The target is a stress-response A/B barrel domain-containing protein.

Target sequence: MMKEYIFLFALLLAGHNGFAQKATLAPGAIIHQVFFWLEHPDAMEDKAALKEGLETLNGISEVEMLVLGEPASTMVREVVVSDWDVSEIMFFGSVEDQDIYQNHPLHQAFIKEYGQLWNKVVVFDICVD

Starting antibody Fv, with its heavy chain (HC) and light chain (LC) each numbered sequentially: VH: QVQLVQSGAEVKKPGASVKVSCKASGYTFTFFFHNWVRQAPGQGLEWMGDIFPYDGKTQYDKKFQGRVTMTRDTSISTAYMELSRLRSDDTAVYYCARTVYYFGHRGTFDVWGQGTTVTVSS VL: DIQMTQSPSFLSASVGDRVTITCRASQGIYNYLAWYQQKPEKAPKRLIYAASTLQSGVPSRFSGSGSGTEFTLTISSLQPEDFATYYCQQTWDILVTFGQGTKLEIK

Predicted structure:
């Protein structure tokens, strides 16, 4: 009983701390990077609404991971692009999965419902080596 | 190929209702918004509303709110538009059209049905 | 609602002419604008979307330009088959609106 509880507890902690292991992506995986410029950058409620809408896309099974962000306060350098407002970083297993995502009904509904929050979007799609 | 085929012409009396069908083929029906647009004789295009077959959610122009109902049957890939309490000025050609929403390219109608003439006369 | 105003409402021109049709939005719509051609007794056909992107299969004599509130459709050398009514459509707002149309007749 004691040994079994210790083992089970260790498995739960390892599951929660799984990110301590170095993460690697399989070759051919897609990192989908999207940067939004808001129509009203000073409206905090609009930024929150956009992030809420982006979170709903995590319900699409082909999305392996979703990370949202804002410009970091790292050192200012000429090569650092920091005039965007919200970032969306998504991981897909393949180009095919990314194509399914792009045509997914939930993705299209998101663009229709939230599309007036931004006036510019830039996308970088990276194929992992 | 991708197409929308609408039901045939209708002649109605004032006060009646009309239901126009729009059958999709050549694509996944639930992946596209479907719009209804009408055109009275000699007039321009007038958007009435849309439906998303995926969840059945609708949006209507305020001019038609309370008189129009848009529905779909996903088992036969068909959208419907019903207009009630018809008046003579509802005489028009009624079109269905599909649209997609992508970043940088959205809200346009890339495929149209052939149109359905509805005549409202006493 | 975003009002779309086309100019001119009616245009008569000769084969070979350069023809320009203008569409104005009541507010900024960036490049979210489409152009349609409609021939008598036919459904509209999309010519241009995103203000300037030509639909596949549309002749290269058609072009679109503009952004913000002012947009143009240009036919560089008018052909007999270009007799039609032309509509602009804004796609910025989810409440769709069209221009009132421009009827193009060949002299």
């Amino acid at each position: 009983m004691m040994k079994e509880y210790i083992f089970l507890f260790a498995l739960l902690l390892a599951g929660h701390n799984g990110f301590a292991q170095k993460a690697t992506l399989a070759p051919g995986a897609i990192i989908h990077q999207v940067f939004f410029w808001l129509e009203h950058p000073d409206a905090m409620e609009d930024k929150a609404a956009l992030k809420e809408g982006l979170e709903t896309l995590n319900g699409i099974s082909e999305v392996e991971m979703l990370v949202l962000g804002e410009p970091a306060s790292t050192m200012v350098r000429e090569v650092v692009v920091s005039d965007w407002d919200v970032s969306e970083i998504m991981f897909f297993g393949s180009v095919e999965d990314q194509d399914i995502y792009q045509n997914h009904p939930l993705h299209q509904a998101f663009i229709k419902e939230y599309g007036q929050l931004w006036n510019k979007v830039v996308v970088f799609d990276i194929c992992v080596d | 190929q991708v197409q929308l085929v609408q039901s045939g012409a209708e002649v109605k009396k004032p006060g009646a209702s009309v239901k126009v069908s729009c059958k999709a083929s050549g694509y996944t029906f639930t992946f596209f918004f479907h719009n209804w647009v009408r055109q009275a004789p000699g007039q321009g295009l007038e958007w009435m509303g849309d439906i998303f077959p995926y969840d059945g959610k609708t949006q209507y122009d305020k001019k038609f709110q309370g008189r129009v109902t848009m529905t779909r049957d996903t088992s036969i890939s068909t959208a419907y538009m019903e207009l009630s309490r018809l008046r003579s000025d509802d005489t028009a050609v009624y079109y269905c059209a599909r649209t997609v929403y992508y970043f940088g390219h959205r809200g346009t109608f890339d495929v149209w049905g052939q149109g359905t003439t509805v005549t409202v006369s006493s | 609602d975003i009002q779309m105003t086309q100019s001119p409402s009616f245009l008569s021109a000769s084969v070979g002419d350069r023809v320009t049709i203008t569409c104005r939005a009541s507010q900024g719509i960036y490049n979210y604008l489409a152009w349609y051609q409609q021939k008598p007794e036919k459904a509209p056909k999309r010519l241009i979307y995103a203000a300037s992107t030509l639909q596949s299969g549309v002749p290269s004599r058609f072009s679109g330009s503009g952004s913000g509130t002012e947009f143009t459709l240009t036919i560089s050398s008018l052909q007999p088959e270009d007799f039609a009514t032309y509509y602009c459509q804004q796609t910025w707002d989810i409440l769709v609106t069209f221009g009132q149309g421009t009827k193009l007749e060949i002299k």

Every structure and binding outcome here is a prediction from a modelled interface, not a measurement.

How does F to W at HC position 103 look for binding, given that this CDR-H3 phenylalanine nestles against target F36, F110, I111, W118 and V121? Poor: predicted binding deteriorates sharply, and the starting design remains the parent. The mutant cannot be placed reliably on the target. The larger indole ring is probably too bulky for this hydrophobic pocket.

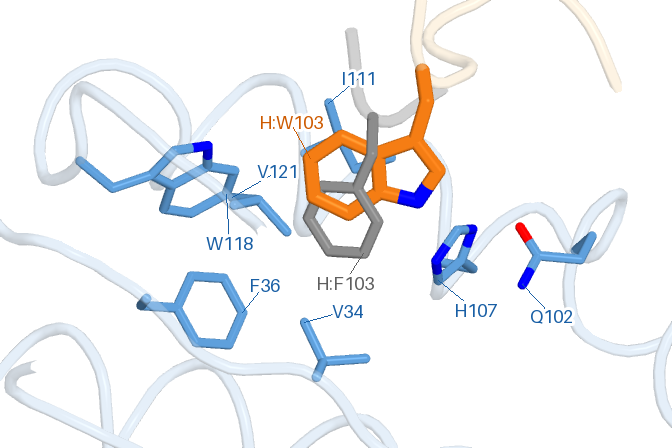
F to W at HC position 103, with the old side chain gray, the new one orange, and target residues including F36, I111, W118 and V121 blue. Here and below, any dashes link polar atoms that lie close in one sampled model; the description keeps to bonds found in a majority of the models.

LC I94 rests against target K112. Does I to W at position 94 tighten or loosen the modelled complex? Neither; it is about the same, and the parent stays. The tryptophan only grazes target Q116, while hydrogen bonds appear from HC Q59 to target K112 and from LC D93 to target Q116. These may offset the lost packing.

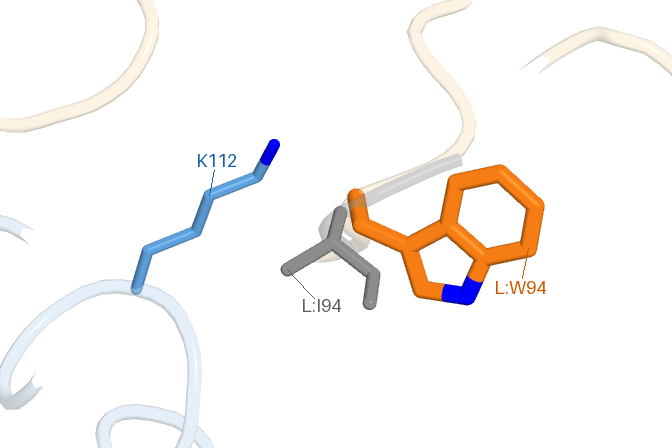
I to W at LC position 94, with target K112.

Does R to Y at HC position 106, where arginine lies against target G115 and hydrogen-bonds to its backbone, give the target a stronger partner? No, a roughly equivalent one is predicted, so the parent stays. Tyrosine gives up the hydrogen bond but covers target I111 as well as G115, apparently an even trade.

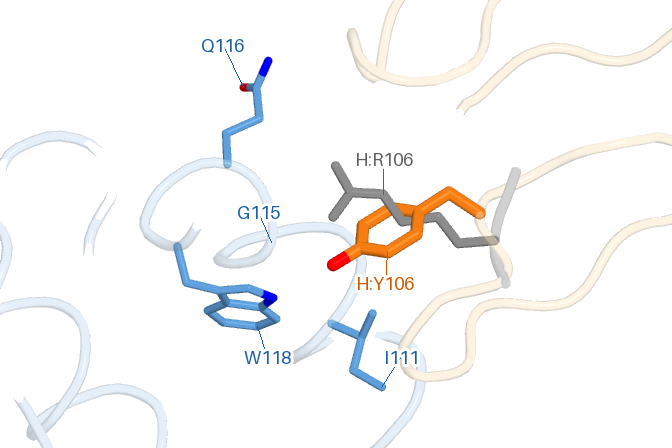
R to Y at HC position 106, with target I111, G115, Q116 and W118.

HC D50 forms a salt bridge with target K112, and HC F103 occupies the hydrophobic pocket. What is the predicted effect of D to P at position 50 together with F to V at position 103? Negligible, and neither is kept. Proline makes no lasting target contact, and valine forms a backbone hydrogen bond to target Q116. The antibody docks differently, so the tie says little about what either original residue contributes in the parent.

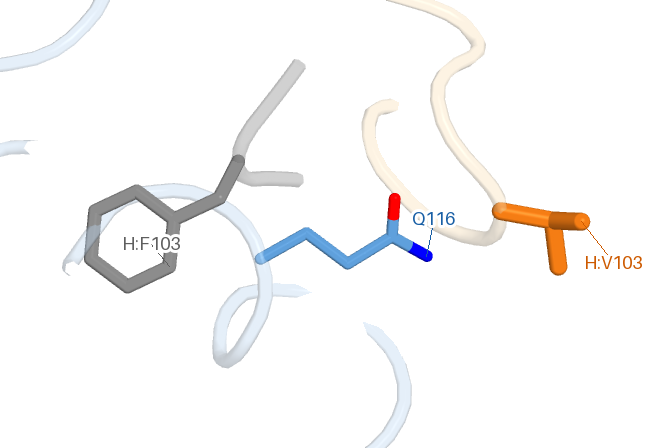
F to V at HC position 103, with target Q116 and the old binder laid onto the new pose.

Up, down or flat: where does predicted binding go after Y to Q at LC position 30, whose tyrosine hydrogen-bonds to target E39 and leans on E39 and N119? Essentially flat, and the parent stays. Glutamine keeps that bond and the N119 contact, and adds a hydrogen bond to the target W118 backbone. HC R106 also gains one to the target K112 backbone. This polar edge does not seem to need an aromatic ring.

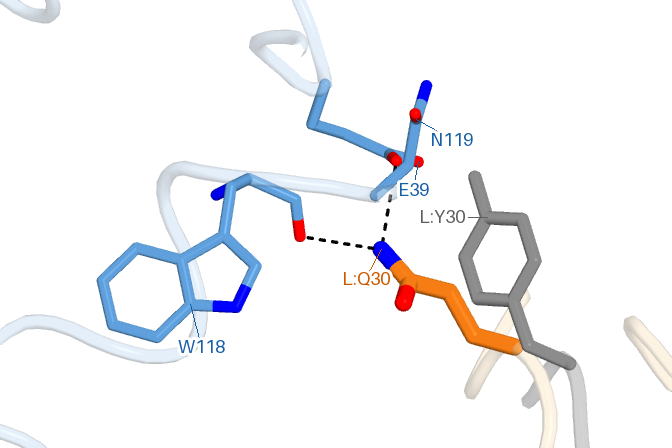
Y to Q at LC position 30, with target E39, W118 and N119.

HC Y102 hydrogen-bonds to target N103. After Y to F at position 102, does binding go down? No, it is predicted to stay about level, and the parent is retained. Phenylalanine lacks the hydroxyl and only brushes target Q102, N103, Q108 and I111. The lost bond probably contributes little, perhaps because water can satisfy the same groups.

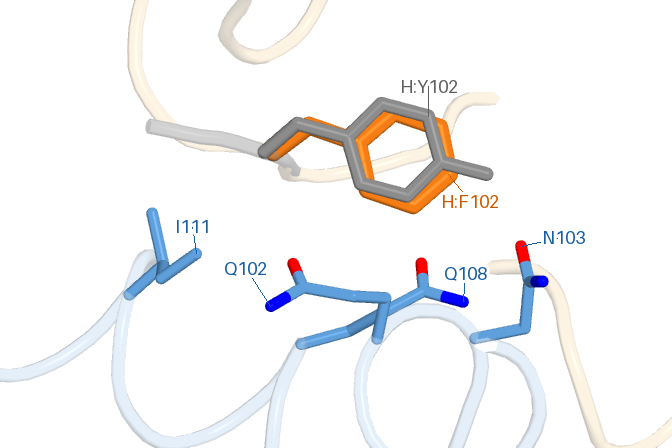
Y to F at HC position 102, with target Q102, N103, Q108 and I111.

How does F to N at HC position 31 look, where the CDR-H1 phenylalanine sits against target P105 and makes a backbone hydrogen bond to target Q108? Promising: predicted binding improves, and this mutant becomes the parent. Asparagine touches target N103 and P105 and hydrogen-bonds to the N103 backbone. HC F32 now reaches target N103 and Q108, and HC F52 reaches target A109. A smaller, polar residue may let the loop settle closer to the target helix.

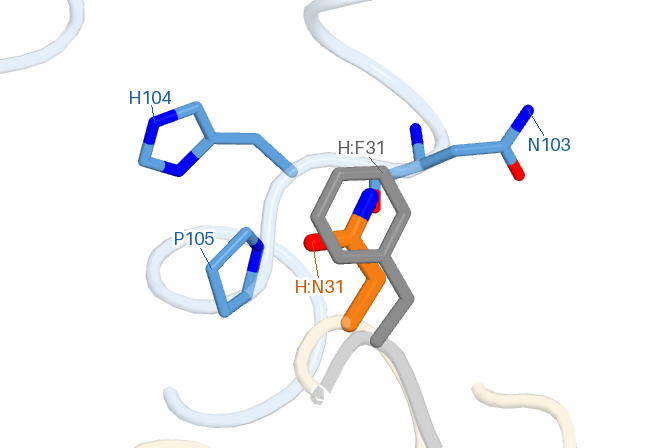
F to N at HC position 31, with target N103, H104 and P105.

HC Y101 lies along target Q108, I111 and K112, with a backbone hydrogen bond to Q108, while HC R106 contacts target I111 and G115 and bonds to the G115 backbone. Do Y to N at position 101 and R to L at position 106 together tighten or loosen the modelled complex? They loosen it greatly and are dropped. No dependable binding arrangement emerges. Losing both the ring along the helix and the arginine's hydrogen bond could explain this, but their effects cannot be separated.

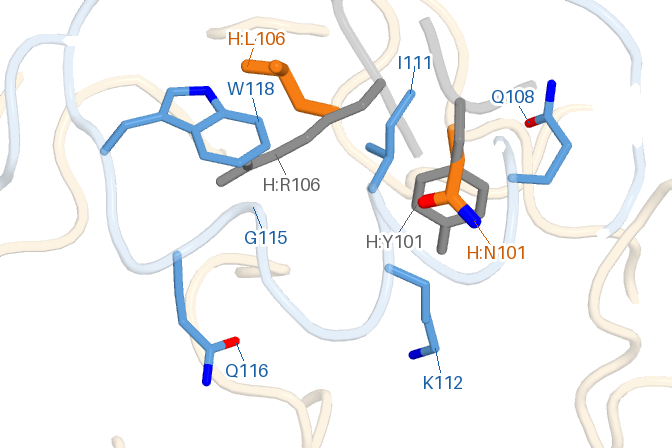
Y to N at HC position 101 and R to L at HC position 106, with target residues including Q108, I111, K112 and G115.

HC F33 presses on target Q108, A109 and K112, and HC R106 on target I111 and G115. Does F to I at position 33, with R to I at position 106, make a stronger partner than the parent? No, a far weaker one is predicted, and the parent stays. The mutant's position on the target is uncertain. Short, branched isoleucines may fail to span the gap to the helix, though neither replacement is tested alone.

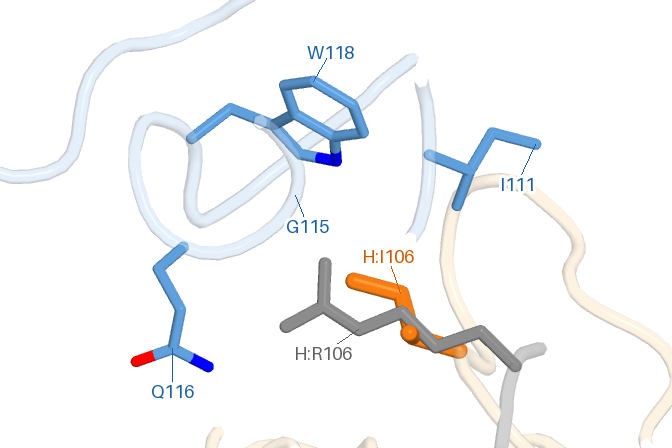
R to I at HC position 106, with target I111, G115, Q116 and W118.

What word describes the predicted consequence of F to W at HC position 33 alone, changing that same ring over target Q108, A109 and K112? Decline, and a steep one, so phenylalanine is retained. The model finds no convincing way to dock the mutant. Along with the isoleucine-containing mutant, this suggests a site sensitive to shape, where being hydrophobic is not enough.

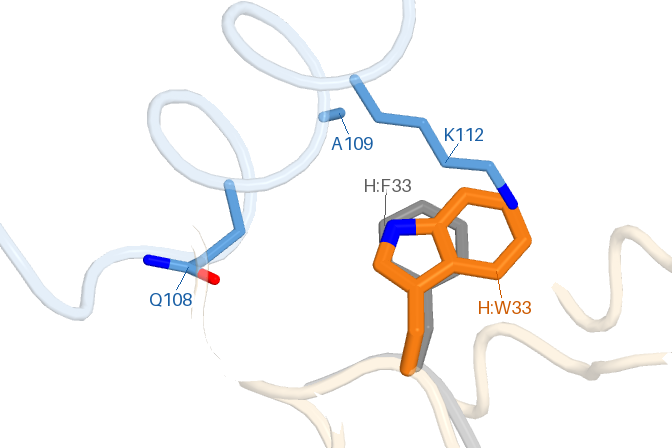
F to W at HC position 33, with target Q108, A109 and K112.

In the parent, HC F103 contacts target V34, F36, F110, I111, W118 and V121, and HC R106 bonds to the target G115 backbone. Is predicted binding up, down or flat after F to P at position 103 with R to I at position 106? Down, and neither is kept. Proline merely skims target I111 and V121, and isoleucine holds only I111. HC N31 and F32 lose packing against target N103, and F32 against Q108 too, although LC Y30 gains a hydrogen bond to target N119. A largely vacated pocket and the missing arginine bond may both contribute.

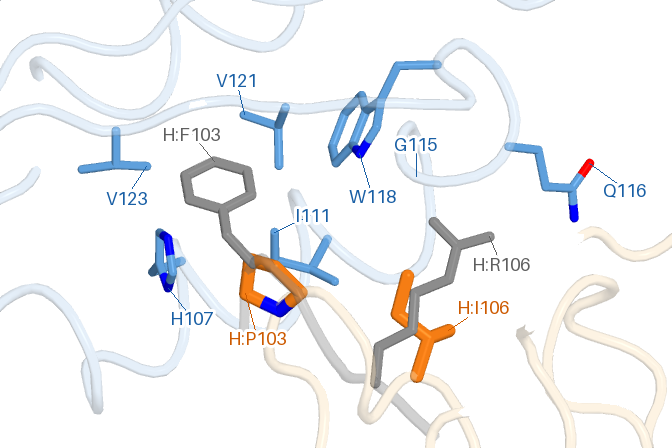
F to P at HC position 103 and R to I at HC position 106, with target residues including I111, G115, W118 and V121.

With HC F103 in the pocket and LC I94 against target K112, does binding go down after F to I at HC position 103 plus I to S at LC position 94? No, it is predicted to go up, and both pass into the new parent. Isoleucine fits against target F36, I111, W118 and V121, and serine still touches target K112. The pocket appears to accept a branched aliphatic side chain, but the gain cannot be assigned to either replacement alone.

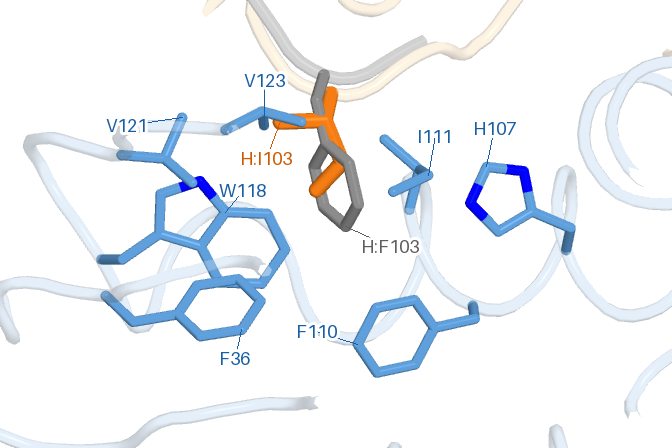
F to I at HC position 103, with target residues including F36, I111, W118 and V121.

How does T to L at HC position 99 look, given that the threonine has only a glancing contact with target Q108? Very promising: predicted binding improves greatly, and this mutant becomes the parent. Leucine also scarcely reaches Q108, so direct contact does not explain the gain. Further along CDR-H3, HC Y101 gains a backbone hydrogen bond to target Q102 but stops packing against Q108, and HC Y102 loses its bond to target N103. HC I103 exchanges target F36 for V34 and adds a backbone hydrogen bond to target W118. Leucine may work indirectly, by reshaping the loop from its base.

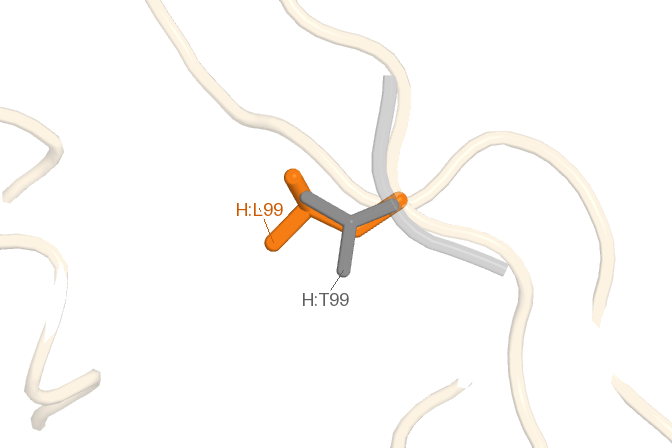
T to L at HC position 99, with no target residue close enough to be drawn.

HC Y102 now rests on target Q102. Does Y to G at HC position 102 tighten or loosen the modelled complex? It loosens it, and the parent stays. Glycine makes only faint contact with target I111. HC Y101 trades its bond to target Q102 for packing on Q108, HC I103 shifts from target V34 back to F36, and HC F52 loses target A109. Since phenylalanine is tolerated here in an earlier parent, the likely cost is the missing ring or glycine's added flexibility.

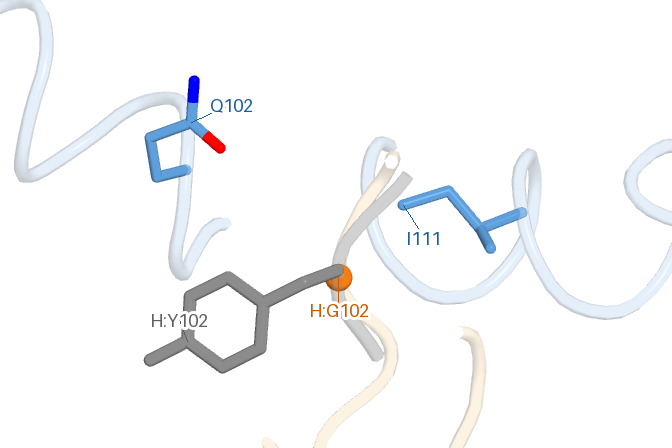
Y to G at HC position 102, with target Q102 and I111.

Which design ranks best overall? It carries F to N at HC position 31, T to L at HC position 99, F to I at HC position 103 and I to S at LC position 94. Its interface is modelled with confidence, and its predicted binding is far better than the starting design's.

Its sequence: VH: QVQLVQSGAEVKKPGASVKVSCKASGYTFTNFFHNWVRQAPGQGLEWMGDIFPYDGKTQYDKKFQGRVTMTRDTSISTAYMELSRLRSDDTAVYYCARLVYYIGHRGTFDVWGQGTTVTVSS VL: DIQMTQSPSFLSASVGDRVTITCRASQGIYNYLAWYQQKPEKAPKRLIYAASTLQSGVPSRFSGSGSGTEFTLTISSLQPEDFATYYCQQTWDSLVTFGQGTKLEIK

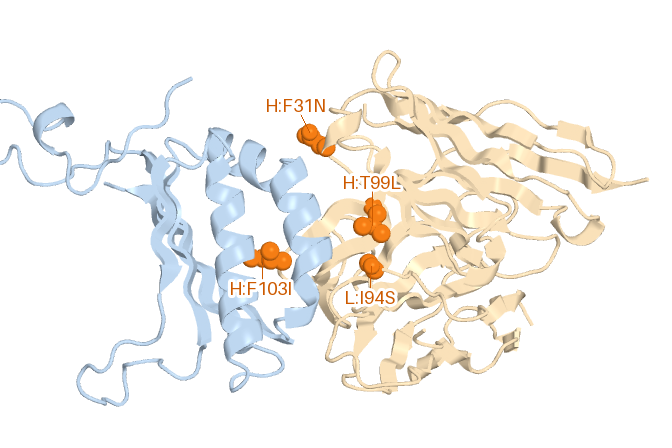
The whole final complex, with the target pale blue, the binder pale orange and the side chains that differ from the start as orange spheres.

What does this target want from a binder? The predictions favor aromatic side chains along the target's helical face from Q102 to K112, supplied by HC F32, F33, F52, Y54, Y101 and Y102. They favor a small polar asparagine at HC 31, beside the target N103 backbone, and leucine at HC 99, probably to support CDR-H3. The pocket around target I111, W118 and V121 suits a hydrophobic residue such as isoleucine or phenylalanine at HC 103.

Around this core, the best model pairs HC D50 with target K112, bonds HC R106 to the target G115 and W118 backbone, and sets LC Y30, Y32 and W92 against the patch formed by target E39, Q116 and N119. There is some latitude at the edges, with glutamine tolerated at LC 30, tyrosine at HC 106, and side chains of quite different sizes at LC 94.

The predictions argue against tryptophan at HC 33 or 103 and glycine at HC 102. Less certainly, because they appear only in paired replacements, they also disfavor isoleucine at HC 33, asparagine at HC 101, proline at HC 103, and leucine or isoleucine at HC 106.